The target is a bacterial SRPBCC domain-containing protein: MKSLSSEIQIGAPIDLVWKVLTDFANWKDWNPMVTRAEGDAAVGSKLRITMRGPDGKDAMKYEANVITSSAPKSFRWRATAMAGFMLTNDRVFELREEDGRTVFTNREEFKGLMLPLFSGKMSEFVVPMLEEMNKALKAKAEGKS

The starting antibody Fv, with VH and VL each numbered sequentially: VH: DVQLQESGPGLVKPSQSLSLTCSVTGYSDEFFVDYNWIRQFPGNKLEWMGYINYLGYTRYNPSLKNRVSITRDTSKNQFFLKLNSVTAEDTARYYCTREQGQISYWGQGTLVTVSA VL: DIVMTQSQKFMSTSVGDRVSITCKASQNVDSYLAWYQQKPGQSPKLLIYSASSRHTGVPDRFTGSGSGTDFTLTINNMKSEDLADYFCQQDKSLPMTFGAGTKLELK

Computed backbone of the complex, before any changes:
């Protein structure tokens, strides 16, 4: 398993951050990594995510299933690339309160037989994308509540 | 069953731009795929020029000093190489490749000669 | 840039021999090392990835070994169809880089 993450402190209440984070229909308005997201945070629900490319247009679409949703603390979805045993990608959102602030952890977990083929360059590409989403969530939650 | 085919002019004059197309056919899963341009000089030396990944982001070899750009047209399953300000030192066989953790697919390669 | 050195430019060999081709990286590349075979007039073909894993369809007489900076491609029971150029390539860091190649010749 390979795990890549980025963490940020957000000056907003945990319940507000959770609400912004799990309102997938409005992700297009604040999350620079997507052009569209559809679905809800209920366990077993299907999410449909469209990634934004560097030209601002649709780059790739995928579907994910909600595995864990424990408001306001944790959320996990799972997407399968190729056959499931070949590669799976979990996205994990974790929130906690610390010193009057919300700490948000944004994590990607990769598993499967093909994982060794990808791991050499993953952090260079993936971690900056997690960081950009974190900054955008922070700006949204702090400026909009 | 993925196939790659390079196409473009085989002769380019010095100081002009070299433009090549890579056409991709066959079934493919695009997750974490990089499409590379790699060239092979007379004498067999191989040089990675850059890639465009499955989301459209690019990385280039710094040795090319910003002369290179790679773009794509996903509706046609094509990606493109442009190399500006060419000299005779850019004479090489140019390959496009598909990498999904490993480079397992190479095009046939196209010879480009830079000559007055 | 990580320099990949194949110190043997040419190697003379016979059918049935065991042949070892070496590759040295100028800095640690862990196991992010691939081997390619190229015959005259053809594009390179992947033989080994991750230092020791055979690509699909590659005969088991080809084995890769090593990690860090020192790597070896071994051909057991060499066959005439194995006469080719062999290149190593690192994928630890960009730019990815290749060795200059080792040409296997009969004799």
């Amino acid at each position: 398993m390979k795990s890549l993450s980025s963490e940020i402190q957000i000056g907003a209440p945990i319940d507000l951050v959770w609400k912004v984070l799990t309102d997938f229909a409005n992700w297009k308005d604040w999350n620079p990594m997507v052009t569209r997201a559809e679905g809800d945070a209920a366990v077993g629900s299907k999410l449909r995510i469209t990634m934004r490319g560097p030209d601002g247009k649709d780059a790739m679409k995928y579907e994910a299933n909600v595995i864990t949703s424990s408001a306001p603390k944790s959320f996990r979805w799972r997407a399968t690339a190729m056959a499931g045993f070949m590669l799976t990608n979990d996205r994990v959102f974790e929130l906690r309160e610390e010193d009057g602030r919300t700490v948000f952890t944004n994590r990607e977990e990769f598993k499967g037989l093909m994982l060794p083929l990808f791991s050499g360059k993953m952090s260079e590409f993936v971690v900056p994308m997690l960081e950009e989403m974190n900054k955008a969530l922070k700006a949204k939650a702090e400026g909009k509540s | 069953d993925v196939q790659l085919q390079e196409s473009g002019p085989g002769l380019v004059k010095p100081s002009q731009s070299l433009s090549l197309t890579c056409s991709v056919t066959g079934y493919s899963d695009e997750f974490f795929v990089d499409y590379n341009w790699i060239r092979q000089f007379p004498g067999n030396k191989l040089e990675w020029m850059g890639y465009i990944n499955y989301l459209g982001y690019t990385r280039y070899n710094p040795s090319l000093k910003n002369r290179v750009s790679i773009t794509r047209d996903t509706s046609k399953n094509q990606f493109f190489l442009k190399l500006n300000s060419v000299t005779a030192e850019d004479t090489a066989r140019y390959y496009c490749t598909r990498e999904q953790g490993q480079i397992s697919y190479w095009g046939q390669g196209t010879l480009v000669t830079v000559s007055a | 840039d990580i320099v990949m050195t194949q110190s043997q430019k040419f190697m003379s060999t016979s059918v049935g021999d065991r042949v070892s081709i070496t590759c040295k990286a100028s800095q640690n590349v862990d196991s992010y090392l691939a081997w390619y075979q190229q015959k005259p007039g053809q594009s390179p073909k992947l033989l080994i990835y991750s230092a020791s894993s055979r690509h699909t369809g590659v005969p088991d007489r080809f084995t890769g070994s090593g990690s860090g900076t020192d790597f070896t491609l071994t051909i057991n029971n060499m066959k005439s169809e194995d006469l080719a150029d062999y290149f190593c390539q690192q994928d630890k860091s960009l730019p990815m880089t290749f060795g200059a190649g080792t040409k296997l010749e009969l004799k």

All structures and binding changes here are computed predictions for each variant, not measurements.

The first step changes VH aspartate 29 to threonine in CDR-H1, where the aspartate rests on the target's Met82 and hydrogen-bonds to its backbone. Predicted affinity rises, and the variant becomes the working design. Thr29 makes no lasting contact with the target, so the contacts do not explain the gain.

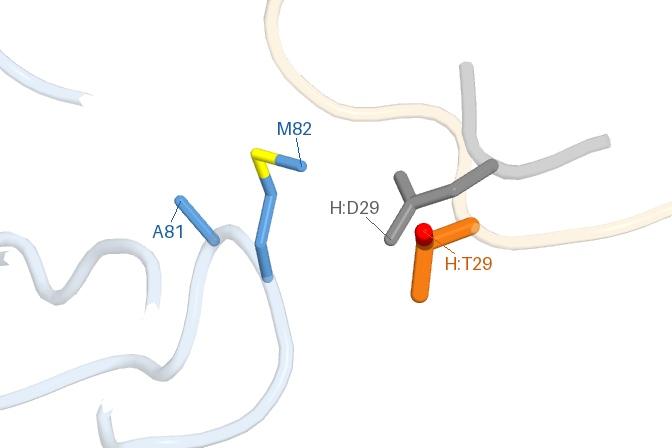
VH aspartate 29 to threonine beside the target's Ala81 and Met82, with the old side chain gray, the new one orange and target residues blue. Here and below, any dashes link polar atoms that lie close in one sampled model; some don't hold up in repeat predictions, and the text doesn't count them.

Next, VH phenylalanine 32 changes to aspartate. The CDR-H1 ring sits against the target's Leu87, Phe110, Phe118 and Met122. Predicted affinity falls sharply, and Phe32 stays. The complex cannot be modelled with confidence, but the likely cause is a small charged group replacing a ring in a hydrophobic pocket.

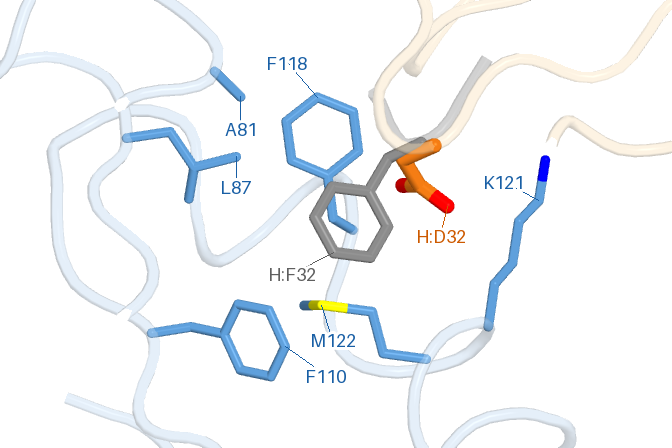
VH phenylalanine 32 to aspartate, with the target's Ala81, Leu87, Phe110, Phe118, Lys121 and Met122.

The third step takes VH glutamine 102 to alanine in CDR-H3, where the glutamine just grazes the target's Leu117. The variant is predicted to bind worse and is set aside. Alanine has no steady contact with the target, so even that light touch may be useful in this setting.

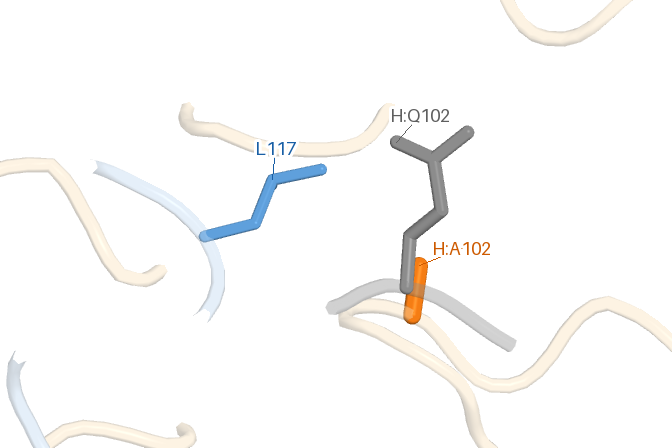
VH glutamine 102 to alanine, near the target's Leu117.

Also in CDR-H3, VH serine 104, which has no regular target contact, changes to threonine. Predicted affinity falls, and the serine is kept. The new pose is uncertain, and no lost contact accounts for the result.

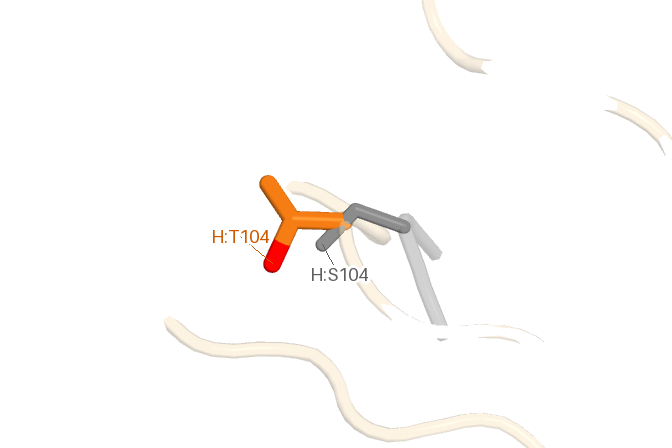
VH serine 104 to threonine, with no target residue close enough to show.

In CDR-H2, the fifth step changes VH asparagine 53 to aspartate. The asparagine brushes the target's Phe125. This variant is predicted to bind worse, so the working design stands. No reliable pose emerges; since the two side chains are nearly the same shape, a negative charge beside the aromatic ring is a plausible cause.

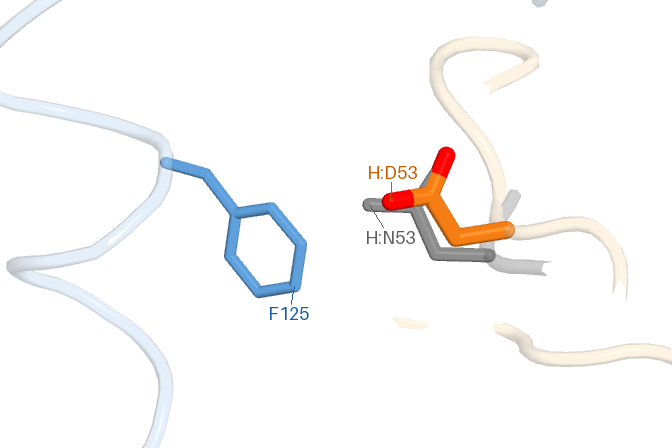
VH asparagine 53 to aspartate, next to the target's Phe125.

VH arginine 59, a CDR-H2 residue that forms a salt bridge with the target's helical Glu124, then changes to threonine. A large fall in predicted affinity follows, and the change is dropped. The placement of the antibody becomes uncertain. Threonine has neither the reach nor the charge to pair with the glutamate, which probably explains the loss.

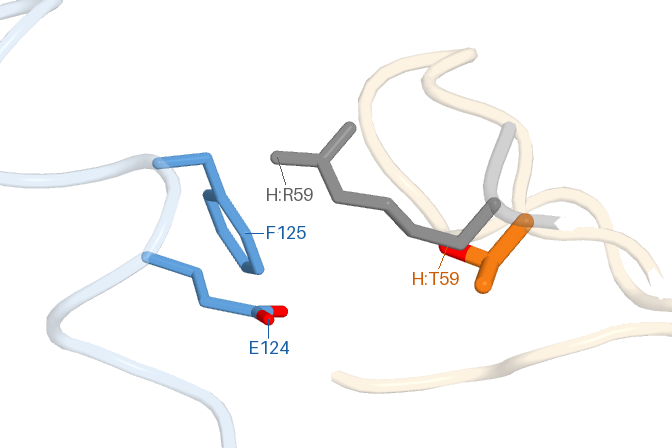
VH arginine 59 to threonine, with the target's Glu124 and Phe125.

The seventh step changes VH tyrosine 57 to arginine. This CDR-H2 ring lies against Pro54 in a target loop and Phe125 in a target helix. The variant is predicted to bind much worse, and Tyr57 remains. There is no dependable pose to inspect, but a flexible, charged chain is probably a poor substitute for a flat ring against these nonpolar residues.

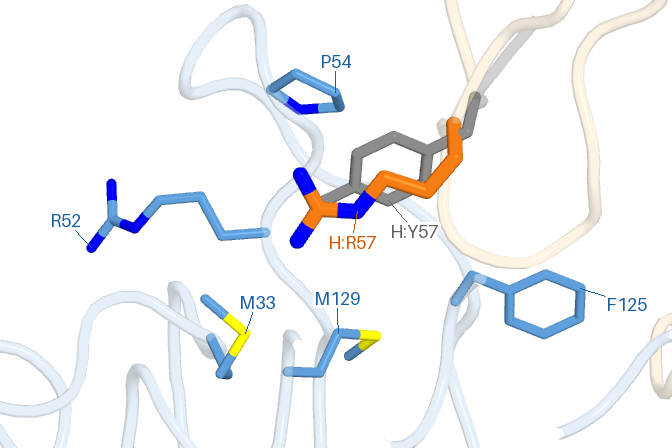
VH tyrosine 57 to arginine, among the target's Met33, Arg52, Pro54, Phe125 and Met129.

Back in CDR-H1, VH threonine 29, which has no steady hold on the target, changes to isoleucine. Predicted affinity falls steeply, so threonine is retained. The variant yields no trustworthy pose. Aspartate and threonine are both smaller and polar, suggesting that the position tolerates hydrophobic bulk poorly.

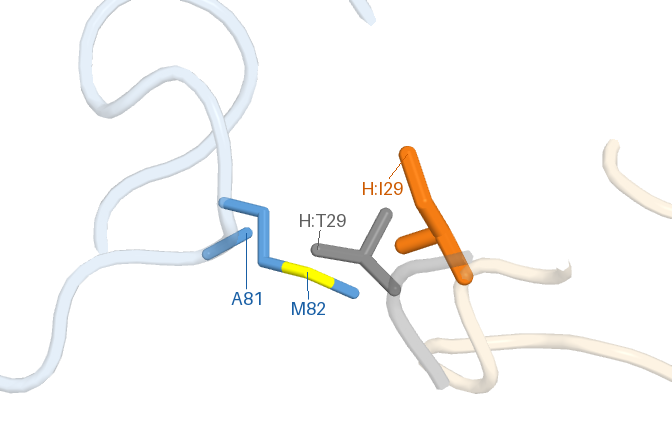
VH threonine 29 to isoleucine, near the target's Ala81 and Met82.

The ninth step changes VH tyrosine 54 to valine in CDR-H2, where the tyrosine leans on Met60 in a target strand. The result is predicted to bind far worse and is discarded. Its pose is unresolved. Valine gives up both the ring and the hydroxyl, and this step cannot say which matters more.

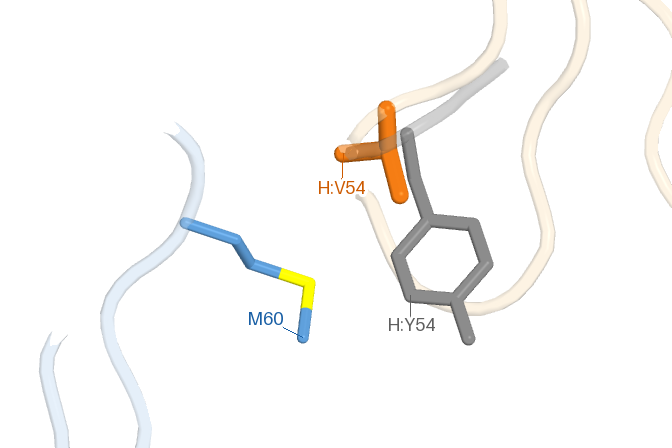
VH tyrosine 54 to valine, beside the target's Met60.

In the same loop, VH glycine 56, in faint contact with the target's Pro54, changes to proline. Predicted affinity falls a long way, and the working design is unchanged. No convincing pose is found. Proline restricts the backbone and removes its amide hydrogen, which may distort the turn that presents VH Leu55 and Tyr57.

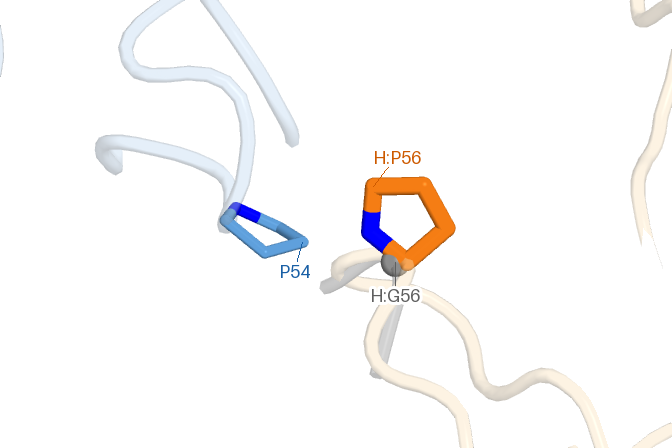
VH glycine 56 to proline, near the target's Pro54.

The eleventh step combines VH glycine 56 to asparagine, VH glutamine 102 to alanine and, in CDR-L1, VL tyrosine 32 to aspartate. The old residues touch the target only lightly: the glycine at Pro54, the glutamine at Leu117, and the tyrosine at Pro116, Ser119 and Gly120. Predicted affinity rises, and all three changes enter the working design.

VH Asn56 hydrogen-bonds to the backbone of the target's Asp58 and rests on Ala59, while VH Ala102 and VL Asp32 make no steady contact. Elsewhere, VH Thr29 gains a hydrogen bond to the target's Ala81 backbone, VH Glu30 meets Met60, and VH Phe31 meets Asn89. Lost are the VH Leu55 contact with Met60, the VH Arg72 hydrogen bond to the Ala59 backbone, and the VH Glu99 salt bridge with Lys121. Asparagine can adopt many of the turn conformations that glycine does, so it may suit the loop where proline does not. Still, no single change can take the credit, and Ala102 alone lowered predicted affinity.

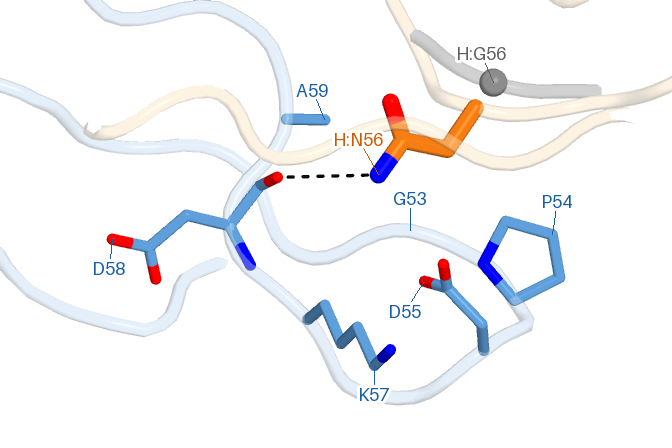
VH glycine 56 to asparagine, with the target's Gly53, Pro54, Asp55, Lys57, Asp58 and Ala59.

On this background, VH threonine 29 changes to isoleucine, with the threonine now hydrogen-bonded to the target's Ala81 backbone. The variant is predicted to bind much worse and is not kept. Its pose is again unreliable. Isoleucine cannot make that side-chain bond, but it also fared badly when there was none to lose, so bulk or hydrophobicity is the more consistent explanation.

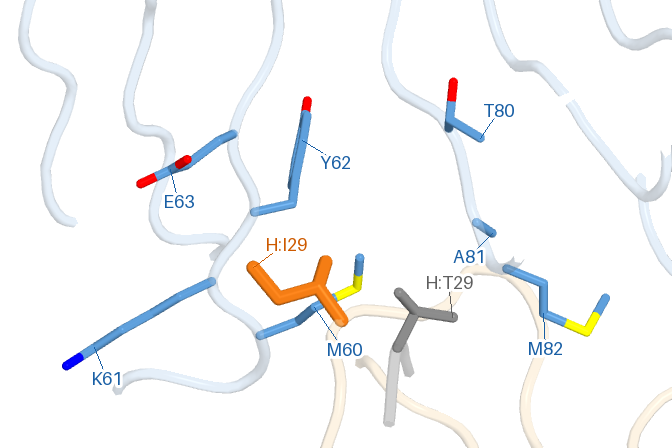
VH threonine 29 to isoleucine, with the target's Met60, Lys61, Tyr62, Glu63, Thr80, Ala81 and Met82.

The thirteenth step takes the same VH threonine 29, with its bond to Ala81, to aspartate, the starting residue. Predicted affinity rises, making this the working design. Asp29 lies against the target's Ala81 and Met82. VH Tyr54 now reaches Phe125, and VH Leu55 settles on Ala59 and Met60. In exchange, VH Glu30 leaves Met60, VH Phe31 leaves Asn89, and Tyr54 loses a backbone hydrogen bond with Met60. Better CDR-H2 packing may underlie the gain. Since the opposite change helped earlier, the preference between these small polar residues appears to depend on the rest of the antibody.

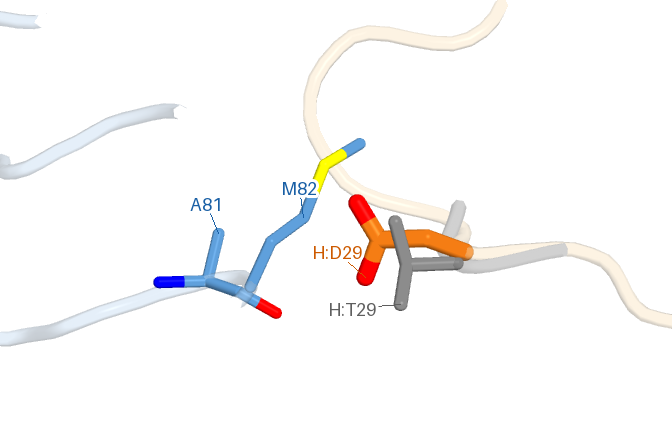
VH threonine 29 to aspartate at the target's Ala81 and Met82, with the old binder overlaid on the new pose.

In CDR-L2, VL serine 50 changes to arginine. The serine hydrogen-bonds to the backbone of the target's Pro116. Predicted affinity falls heavily, and Ser50 is kept. The arginine lies against Leu117 instead. Across the interface, VH Leu55 loses Ala59 and Met60 and VH Tyr57 loses Gly53, although VH Glu30 and Tyr54 regain their Met60 contacts and VH Asn56 bonds to the Asp58 backbone. The long side chain probably cannot fit where serine does and shifts the whole antibody.

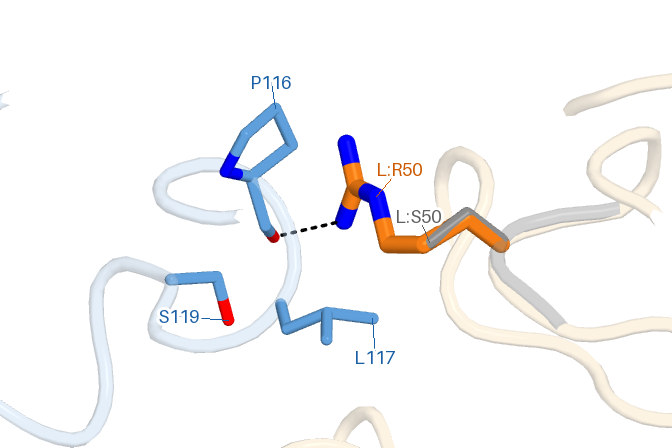
VL serine 50 to arginine near the target's Pro116, Leu117 and Ser119, with the old binder overlaid on the new pose.

The fifteenth step changes VH tyrosine 54 to phenylalanine, removing the hydroxyl from a ring that touches the target's Met60 and Phe125. This variant is predicted to bind far worse, and the tyrosine stays. Phe54 keeps Met60 but not Phe125. VH Leu55 again loses Ala59 and Met60, and VH Tyr57 loses Gly53, while VH Glu30 picks up Met60 and VH Gln100 picks up Met82. Together with the valine result, this suggests that the hydroxyl matters, though no hydrogen-bond partner is evident.

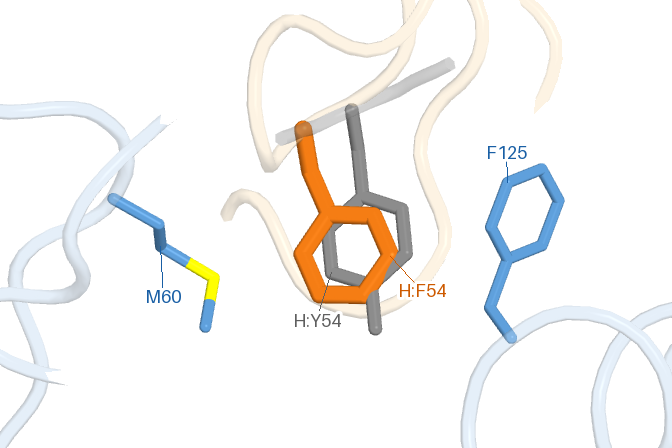
VH tyrosine 54 to phenylalanine, with the target's Met60 and Phe125.

The best design comes from step thirteen and differs from the start by VH Asn56, VH Ala102 and VL Asp32. It is predicted to bind much better than the starting antibody, with moderate confidence in the modelled interface. Its sequence: VH: DVQLQESGPGLVKPSQSLSLTCSVTGYSDEFFVDYNWIRQFPGNKLEWMGYINYLNYTRYNPSLKNRVSITRDTSKNQFFLKLNSVTAEDTARYYCTREQGAISYWGQGTLVTVSA VL: DIVMTQSQKFMSTSVGDRVSITCKASQNVDSDLAWYQQKPGQSPKLLIYSASSRHTGVPDRFTGSGSGTDFTLTINNMKSEDLADYFCQQDKSLPMTFGAGTKLELK

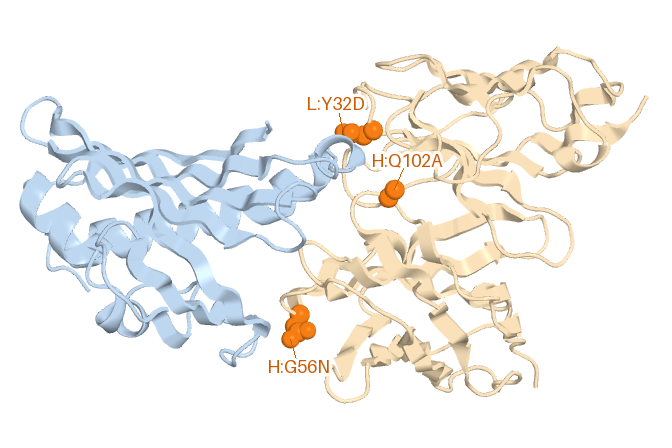
The final complex, with the target pale blue, the binder pale orange and side chains that differ from the start as orange spheres.

For this target, the predictions favor aromatic and hydrophobic side chains on VH: Phe32 against the target's Phe110 and Phe118, Tyr54 against Met60 and Phe125, and Tyr57 against Gly53, Pro54 and Phe125. VH Phe31 and Leu55 extend this surface over Met51, Ala59, Met60, Tyr62, Ala81 and Met129, though neither was varied. The target's Lys121 anchors the polar side, pairing with VH Asp34 and Glu99 and surrounded by CDR-L3. VL Ser50 and Asp32 hydrogen-bond to the target's backbone at Pro116 and Gly120, and position 50 appears to need a small polar residue. VH Arg59 is worth keeping, although its salt bridge with Glu124 is not evident in the final model.

The predictions also favor a small polar residue at VH 29, glycine or asparagine at VH 56, and serine over threonine at VH 104. VH Ala102 is supported only alongside its companion changes. They disfavor charge at VH 32, 53 and 57, isoleucine at VH 29, proline at VH 56, arginine at VL 50, and loss of the tyrosine hydroxyl at VH 54.